Exploring a minibinder for a Weeksellaceae HTH protein

Our target is an HTH araC/xylS-type domain-containing protein from Weeksellaceae.

Target sequence: MSSDIFSLQKSETHQKNIRCIRRKLKTNPPIAPVQTLEILPPANPIPDKKIYDEILQKLETFEAELGFTEKGITLKKLSEKLDTNSKYLSQVINEKKNISFSKYIAELRINYITQLMYNDKKILNLTVESLAEKCGIPSRQNFSDLFLEINGIRPTDFIKNEKKNKNITNV

Starting binder: DNFSLSNFWYKGQRILVRMRNAIYEKEKSEGEAGVEAARATYEEMKRRFYARYEELREALDAQ

The predicted pose of the binder on its target:
Amino acid sequence: MSSDIFSLQKSETHQKNIRCIRRKLKTNPPIAPVQTLEILPPANPIPDKKIYDEILQKLETFEAELGFTEKGITLKKLSEKLDTNSKYLSQVINEKKNISFSKYIAELRINYITQLMYNDKKILNLTVESLAEKCGIPSRQNFSDLFLEINGIRPTDFIKNEKKNKNITNV
Amino acid sequence: DNFSLSNFWYKGQRILVRMRNAIYEKEKSEGEAGVEAARATYEEMKRRFYARYEELREALDAQ
């Protein structure tokens, strides 16, 4: 009986954070292309439209093939893999995604592992170190910090709450 | 049961990206009119994929 009250208090706090994550995962683009809002192409130093579009296509392939889970990705290494100029790659990422290269990679990695943890019961049984490795972040501490920054909840607390919600016995 | 919802998701994403890339390459040689049917097929496959993903996710959550 008394444990139910304490469980409800913890559950409410974690449920607020889980609702936040679910809202982020359901996000429509924050900018609607309504009211004649036109996006003018940058005049400088963005590559011409054909090169810009080719880089975008290569980035979509990179994302779909989980290329961001490779350890040690740098702007230079990725630009070499995509057969493009690193200045162009950085500019396309900054212009299209509105974030830095390092933030772009971090968000891809964290969103990937968060989706796995949410969708697959077996993933919840991995250690935090294994989760970090699976998404390409070599340090457990850096993974936990990035997960908290991006999701608003620590990985251990997310795992605990998801196991409770799915009636998964701790292994 | 070897089914994984995440595996279904990422395999589907790879298929959709490959279709979109094929349409892009064809459009460069045949123009927009040359790819109209392929684009319609891609959009329908995309719609079906996301609908199926939601069905599977809801079914697994109900268990």

All the structures and outcomes here come from computation, with nothing measured at the bench.

We begin with S4K, in a loop near the binder's amino terminus. Our template, meaning the best design so far, is the starting binder, which has no reliable placement on the target, so Ser4 has no assignable partner. Predicted affinity decreases. The candidate cannot be placed reliably either, and contacts offer no explanation.

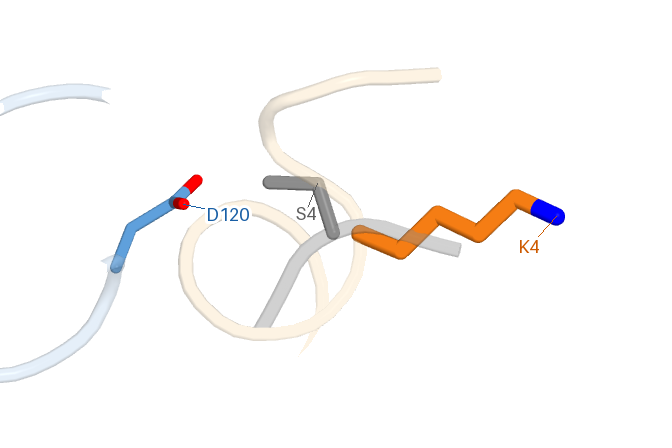
S4K near target Asp120, with the old side chain in gray, the new one in orange and the target's residues in blue. In every panel, a dashed line is a polar contact in that particular model; the text follows the consensus of the predictions, so the two can differ.

Next comes R20M, which removes a positive charge from the binder's first helix, where the partners of Arg20 are likewise unknown. Computed binding goes down. The pose remains uncertain, and so does the cause.

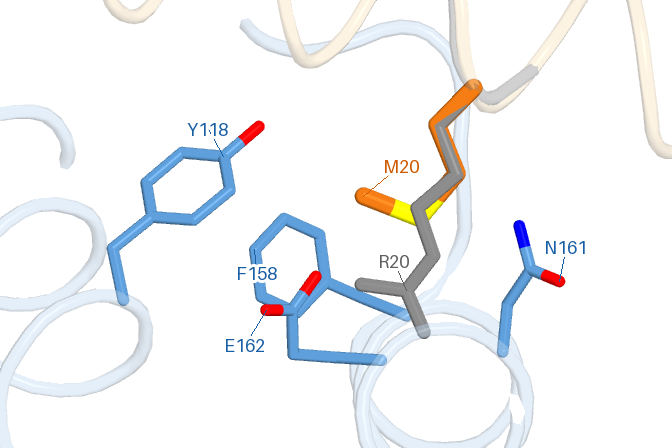
R20M, with the old binder overlaid on the new pose near target Tyr118, Phe158, Asn161 and Glu162.

R14Q+R20A+K28E replaces three basic residues on that helix, none with a dependable contact. The modelled interaction gets weaker. The binder becomes more negative, but without a trustworthy pose we cannot tell whether that matters.

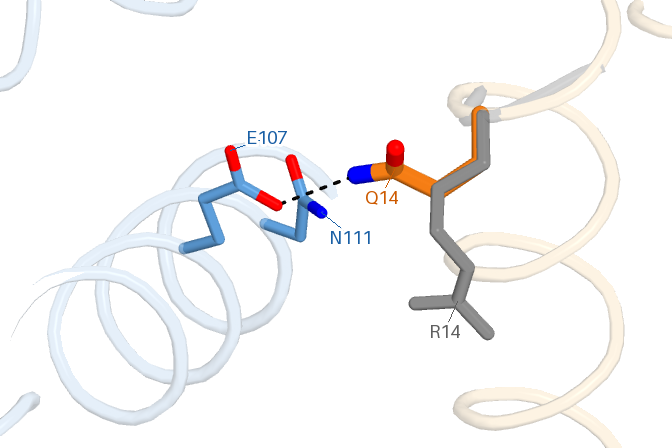
R14Q, with the old binder overlaid on the new pose near target Glu107 and Asn111.

Now take S6T+N7E, early in the first helix, where Ser6 and Asn7 have no established partners. Predicted affinity increases greatly, and this becomes the template. A defined pose emerges, with binder Thr6 nestled against target Tyr112, Gln115 and Leu116 and hydrogen bonded to Asn119. Binder Glu7 makes no lasting contact. Threonine keeps a hydroxyl while adding a methyl group, which plausibly suits this partly nonpolar patch, though we cannot separate the two mutations.

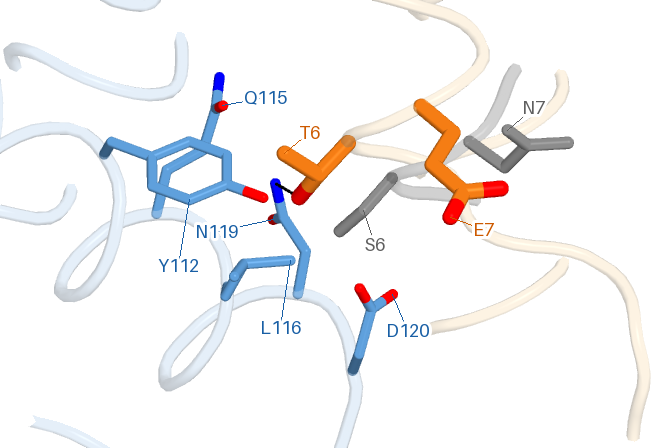
S6T+N7E beside target Tyr112, Gln115, Leu116, Asn119 and Asp120.

R20H+Y53D changes both binder helices. Arg20 now forms a salt bridge with target Glu60, while Tyr53, on the second helix, rests against target Pro29. The pair is predicted to impair binding severely. The pose becomes uncertain again, perhaps because mostly neutral histidine replaces the charge poorly, or because aspartate cannot supply a ring's broad surface.

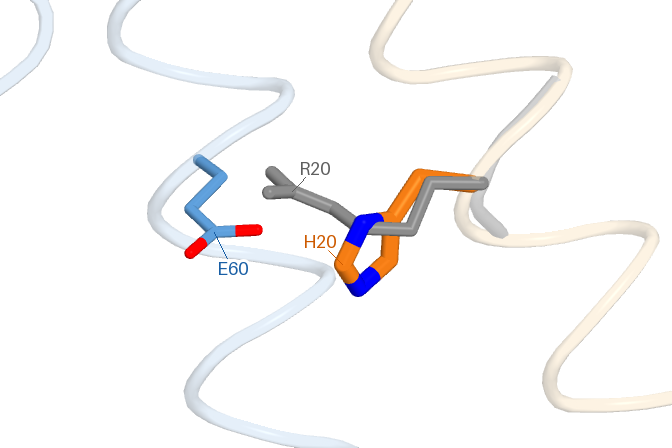
R20H near target Glu60, with the candidate overlaid on the template's pose.

With R57Q we move toward the end of the second helix, where binder Arg57 lies against target Lys26. Computed binding goes up, and we keep the mutation. The glutamine retains that contact, although binder Trp9 loses target Ile31. The likely benefit is that a positive side chain no longer sits beside a positive lysine.

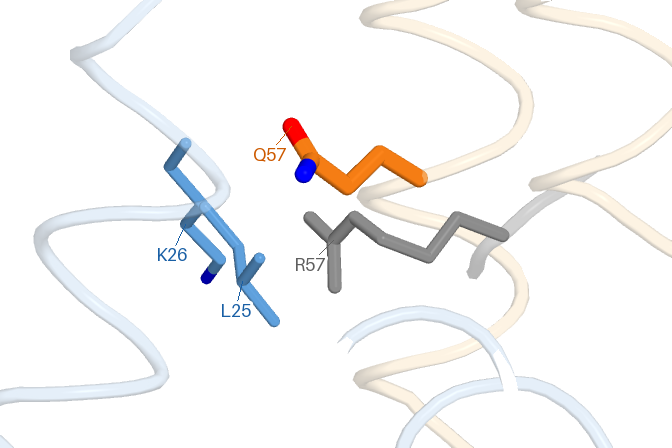
R57Q beside target Leu25 and Lys26.

Consider Y24R+Y42W. On the first helix, Tyr24 leans on target Glu54 and Gln57; on the second, Tyr42 only grazes target Pro33. Predicted affinity is essentially unchanged, so the template stays. Binder Arg24 hydrogen bonds to target Gln57, and Trp42 covers target Ile31, Pro33 and Val34. Binder Gln13 and Tyr50 also gain contacts with that loop. These gains may simply offset the loss of the Tyr24 ring.

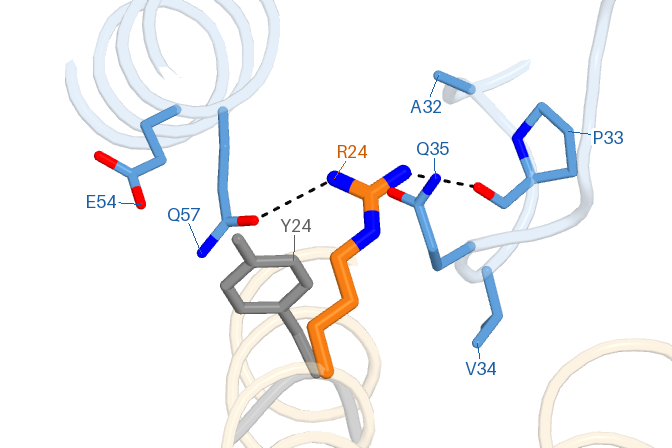
Y24R with target residues Ala32 through Gln35, Glu54 and Gln57.

Y10I+Y24F replaces both tyrosines of the first helix. Tyr10 sits among target Ala64, Leu66, Phe68 and Tyr112, and Tyr24 still meets target Glu54 and Gln57. The modelled interaction gets much weaker, and no reliable pose survives. Isoleucine may be too short to fill the ring's hydrophobic site, although the hydroxyl lost at position 24 could contribute.

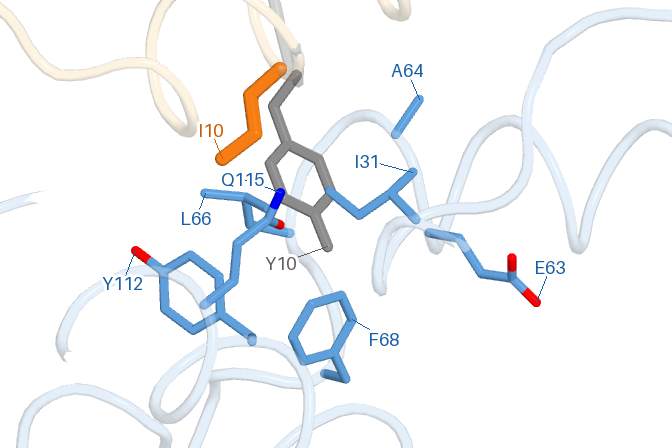
Y10I among target residues including Ala64, Leu66, Phe68 and Tyr112.

Q13R+Y24R+Y42W adds a first-helix mutation to a pair we have seen. Binder Gln13 just brushes target Ala64, Tyr24 lies against target Glu54 and Gln57, and Tyr42 skims target Pro33. Predicted affinity increases, and all three mutations enter the template.

Binder Arg13 hydrogen bonds to the backbone of target Pro29 and lies along Ile31. Binder Arg24 bonds to target Thr36, Gln57 and the Pro33 backbone, while Trp42 meets target Ile31 and Val34. Binder Leu16 also reaches Ile31, though Lys28 loses its salt bridge to target Glu54. Since the pair alone was neutral, Q13R makes the difference in this setting, probably because arginine can reach the backbone of the target loop.

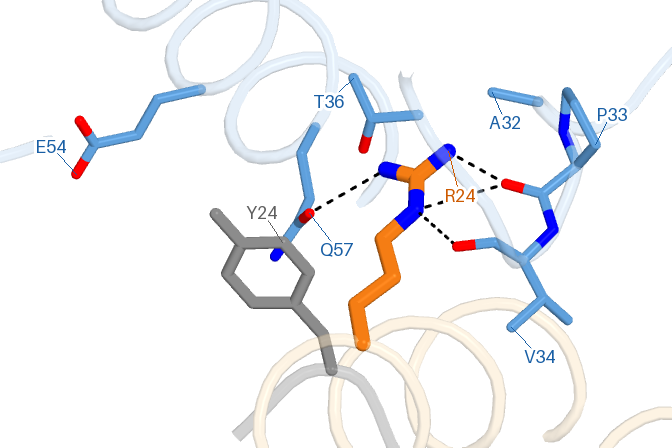
Y24R with target Ala32, Pro33, Val34, Thr36, Glu54 and Gln57.

Our next candidate is L5A+R20K+E32Q. Binder Leu5 touches target Asn119, Arg20 lies over target Pro33 and Val34 while pairing with Glu60, and second-helix Glu32 has no stable partner. Computed binding goes down sharply. Ala5 still touches Asn119, and Lys20 keeps the salt bridge while meeting target Ile31, Ala32 and Val34. Despite some gains elsewhere, binder Thr6 loses target Tyr112, Tyr10 loses target Phe68, and Arg13 loses its backbone bond. The helix may sit less snugly, but we cannot blame one mutation.

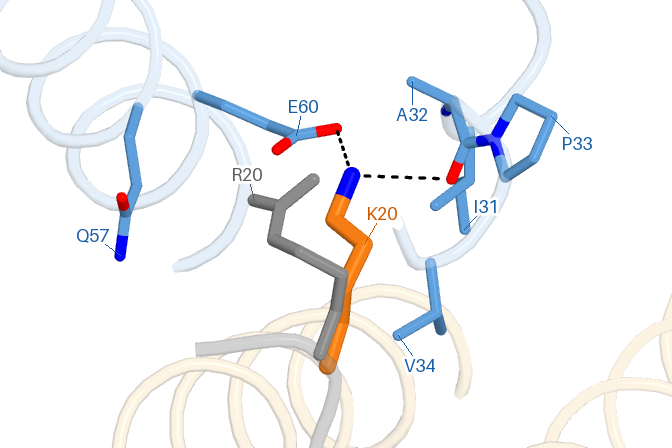
R20K with target residues Ile31 through Val34, Gln57 and Glu60.

R20L changes that arginine alone, at its site between target Pro33, Val34 and Glu60. We see a large decrease in predicted affinity. Leucine makes only glancing contact with target Ile31 and Glu60. Binder Asn21 also loses target Gln57, and Arg24 loses its bond to the target's Pro33 backbone. Arginine's reach and charge appear to support its neighbors' contacts as well as its own.

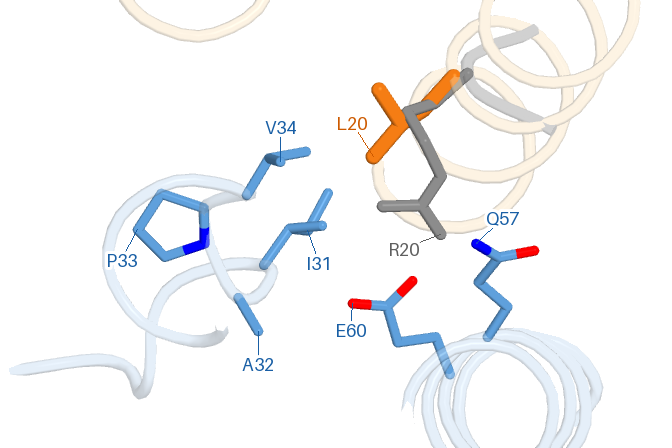
R20L with target residues Ile31 through Val34, Gln57 and Glu60.

Farther along the first helix is R24Q+E27Y. Arg24 bonds to target Pro33, Thr36 and Gln57, while Glu27 scarcely reaches target Val34. These mutations are predicted to impair binding. The binder shifts, with Gln24 bonding to target Gln57 and the Leu40 backbone, and Tyr27 resting on target Pro41 and Pro42. Binder Arg13 and Leu16 lose their hold around target Ile31, which may cost more than the new contacts return.

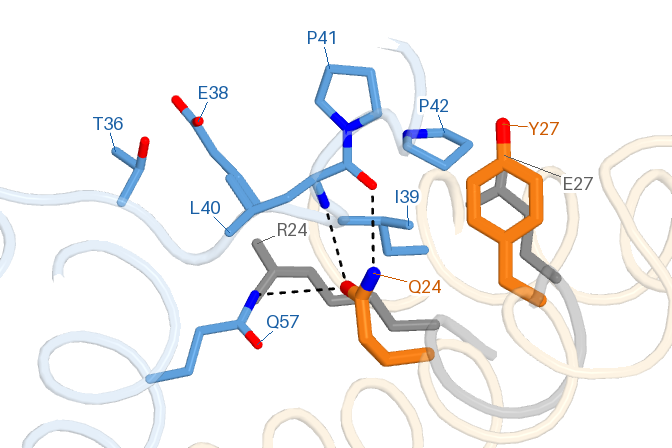
R24Q+E27Y with target Thr36, Glu38 through Pro42, and Gln57.

Y10W+R13N+N21G alters the binder's ring beside target Leu66 and Phe68, its arginine at target Pro29 and Ile31, and its asparagine bonded to target Gln57 and Thr61. The modelled interaction weakens. In a shifted pose, Trp10 keeps the ring's partners and adds target Ile31 and a hydrogen bond to Gln115. However, binder Asn13 hardly reaches the target, and Gly21 makes no persistent contact. The lost hydrogen bonds, and glycine's tendency to loosen helices, could outweigh anything the larger ring offers.

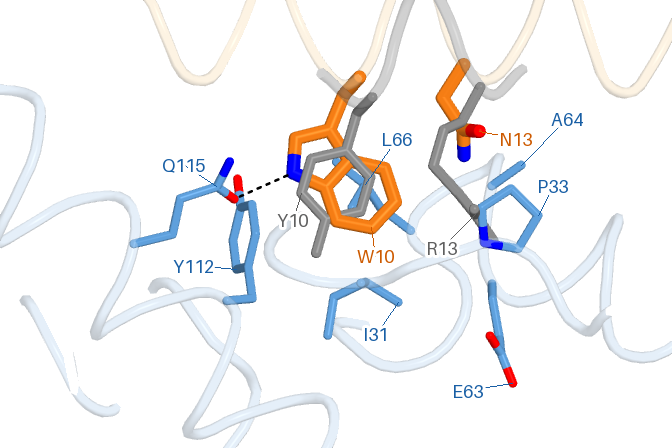
Y10W+R13N among target residues including Ile31, Pro33, Leu66, Tyr112 and Gln115.

In R13A+W42Y+A59E, the binder residues replaced are Arg13, at target Pro29 and Ile31, Trp42, against target Ile31 and Val34, and second-helix Ala59, with no regular partner. Predicted affinity decreases steeply. Ala13 still touches Ile31, but its side chain cannot hydrogen bond, and neither Tyr42 nor Glu59 holds the target steadily. Binder Arg24 loses its backbone bond too. Together, the mutations seem to loosen the grip on the target loop.

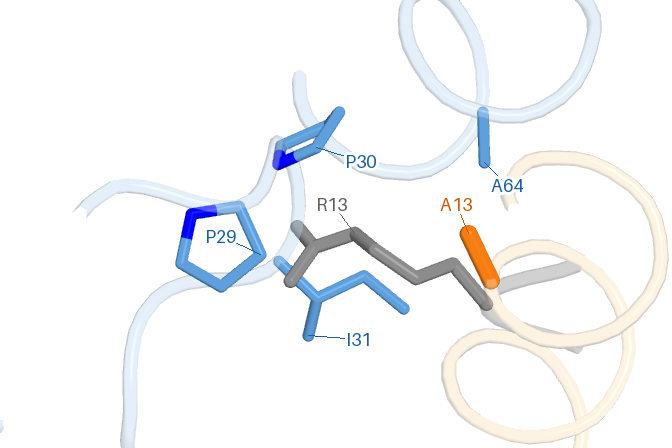
R13A beside target Pro29, Pro30, Ile31 and Ala64.

We turn to Y10F+R39Q. Binder Tyr10 contacts target Ala64, Leu66, Phe68 and Tyr112, and second-helix Arg39 rests on target Val34. Computed binding goes down. Gln39 preserves its contact, whereas Phe10 retains only Leu66 and Tyr112. The hydroxyl may help seat the ring, though the charge removed at position 39 could also matter.

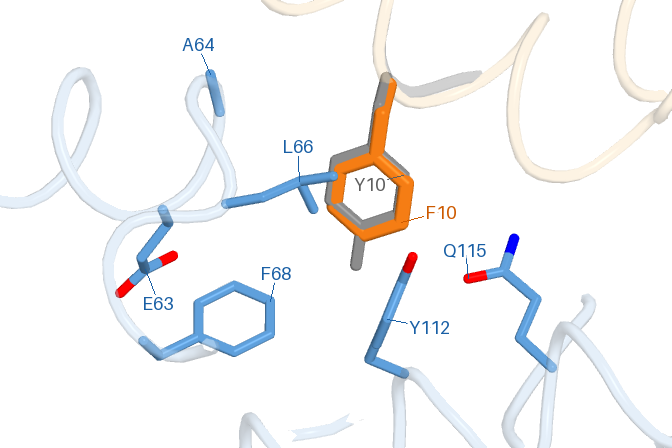
Y10F with target Glu63, Ala64, Leu66, Phe68, Tyr112 and Gln115.

What about T6V+R18F+E32D? Binder Thr6 fits against target Tyr112, Gln115 and Leu116 and bonds to Asn119, first-helix Arg18 forms a salt bridge with target Glu65, and Glu32 has no consistent partner. The modelled interaction becomes far weaker, and the binder can no longer be placed with confidence. Valine has threonine's shape without its hydroxyl, and phenylalanine cannot form a salt bridge, so either loss could be responsible.

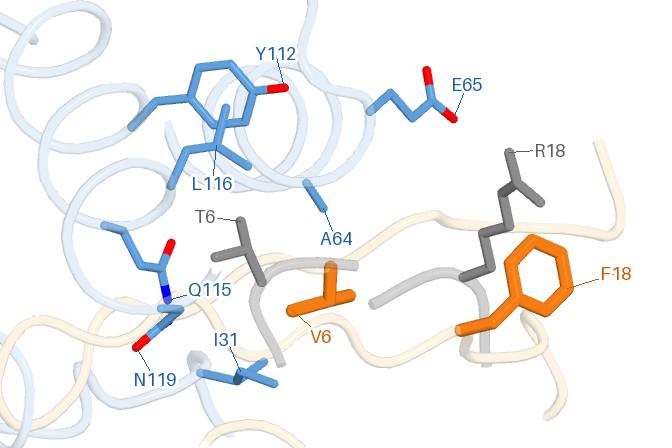
T6V+R18F overlaid on the template's pose, near target residues including Glu65, Tyr112 and Asn119.

I23V+E27Q lies late in the first helix, where Ile23 presses on target Val34 and Glu27 lightly touches it. The combination is predicted to impair binding. The pose moves, bringing binder Val23 to target Ile39 and Gln27 to target Pro42. Binder Trp9 and Tyr10 gain loop contacts, but Arg13 and Arg24 lose their backbone bonds, apparently an unfavorable exchange.

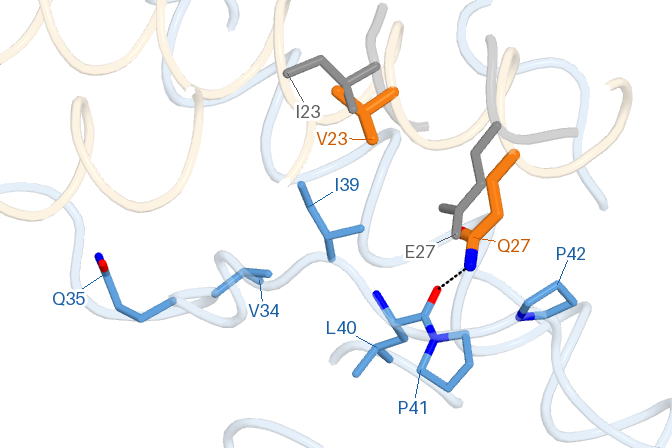
I23V+E27Q with target Val34, Gln35 and Ile39 through Pro42.

S4K+R13M+I23T replaces binder Ser4, now hydrogen bonded to target Asp120, along with Arg13 at target Pro29 and Ile31, and Ile23 at target Val34. Computed binding goes down substantially. Lys4 and Thr23 find no steady partners, and Met13 touches target Ala32. The backbone of binder Phe3 picks up target Asp120, but presumably cannot make up for the combined losses.

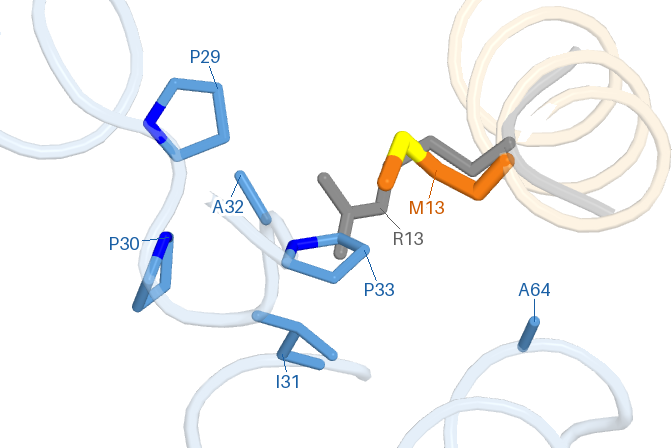
R13M with target residues Pro29 through Pro33 and Ala64.

The best design overall therefore carries S6T+N7E+Q13R+Y24R+Y42W+R57Q, with a confidently modelled interface and much stronger predicted binding than the start.

Final binder: DNFSLTEFWYKGRRILVRMRNAIREKEKSEGEAGVEAARATWEEMKRRFYARYEELQEALDAQ

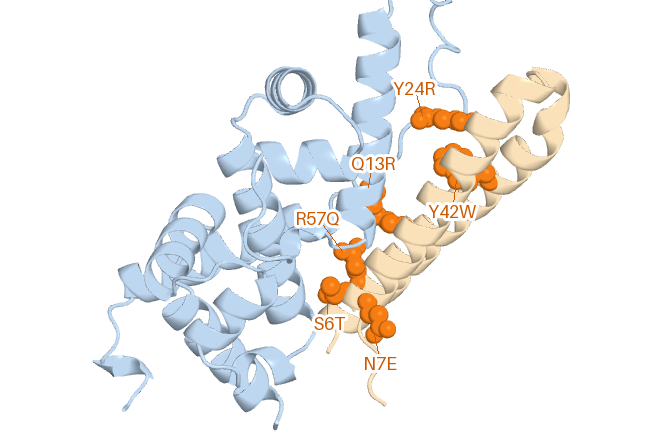
The final complex, with the target in pale blue, the binder in pale orange and side chains that differ from the start as orange spheres.

So what does this target want? The predictions favor an interface carried mainly by the binder's first helix, although most positions were changed only in combinations. At position 6 they favor threonine, offering a methyl group and a hydroxyl to the patch around target Leu116 and Asn119. At position 10 they favor an aromatic ring, preferably tyrosine, against target Ala64, Leu66, Phe68 and Tyr112.

Along the target loop from Pro29 to Thr36, the models prefer long hydrogen bond donors, binder Arg13 and Arg24, with hydrophobic Leu16, Ile23 and Trp42 covering target Ile31 and Val34. Binder Arg18 and Arg20 answer the negative charges of target Glu65 and Glu60, with the clearest evidence for Arg20, while binder Asn21 bonds to target Gln57 and Thr61. At binder position 57, neutral glutamine is favored over a positive charge beside target Lys26.

The predictions argue against leucine at position 20, and against combinations that shorten the first helix's interface arginines or strip the hydroxyls from positions 6 and 10. They also disfavor reaching toward target Pro41 and Pro42 at the expense of the hydrogen bonds to the backbone of Pro29 and Pro33.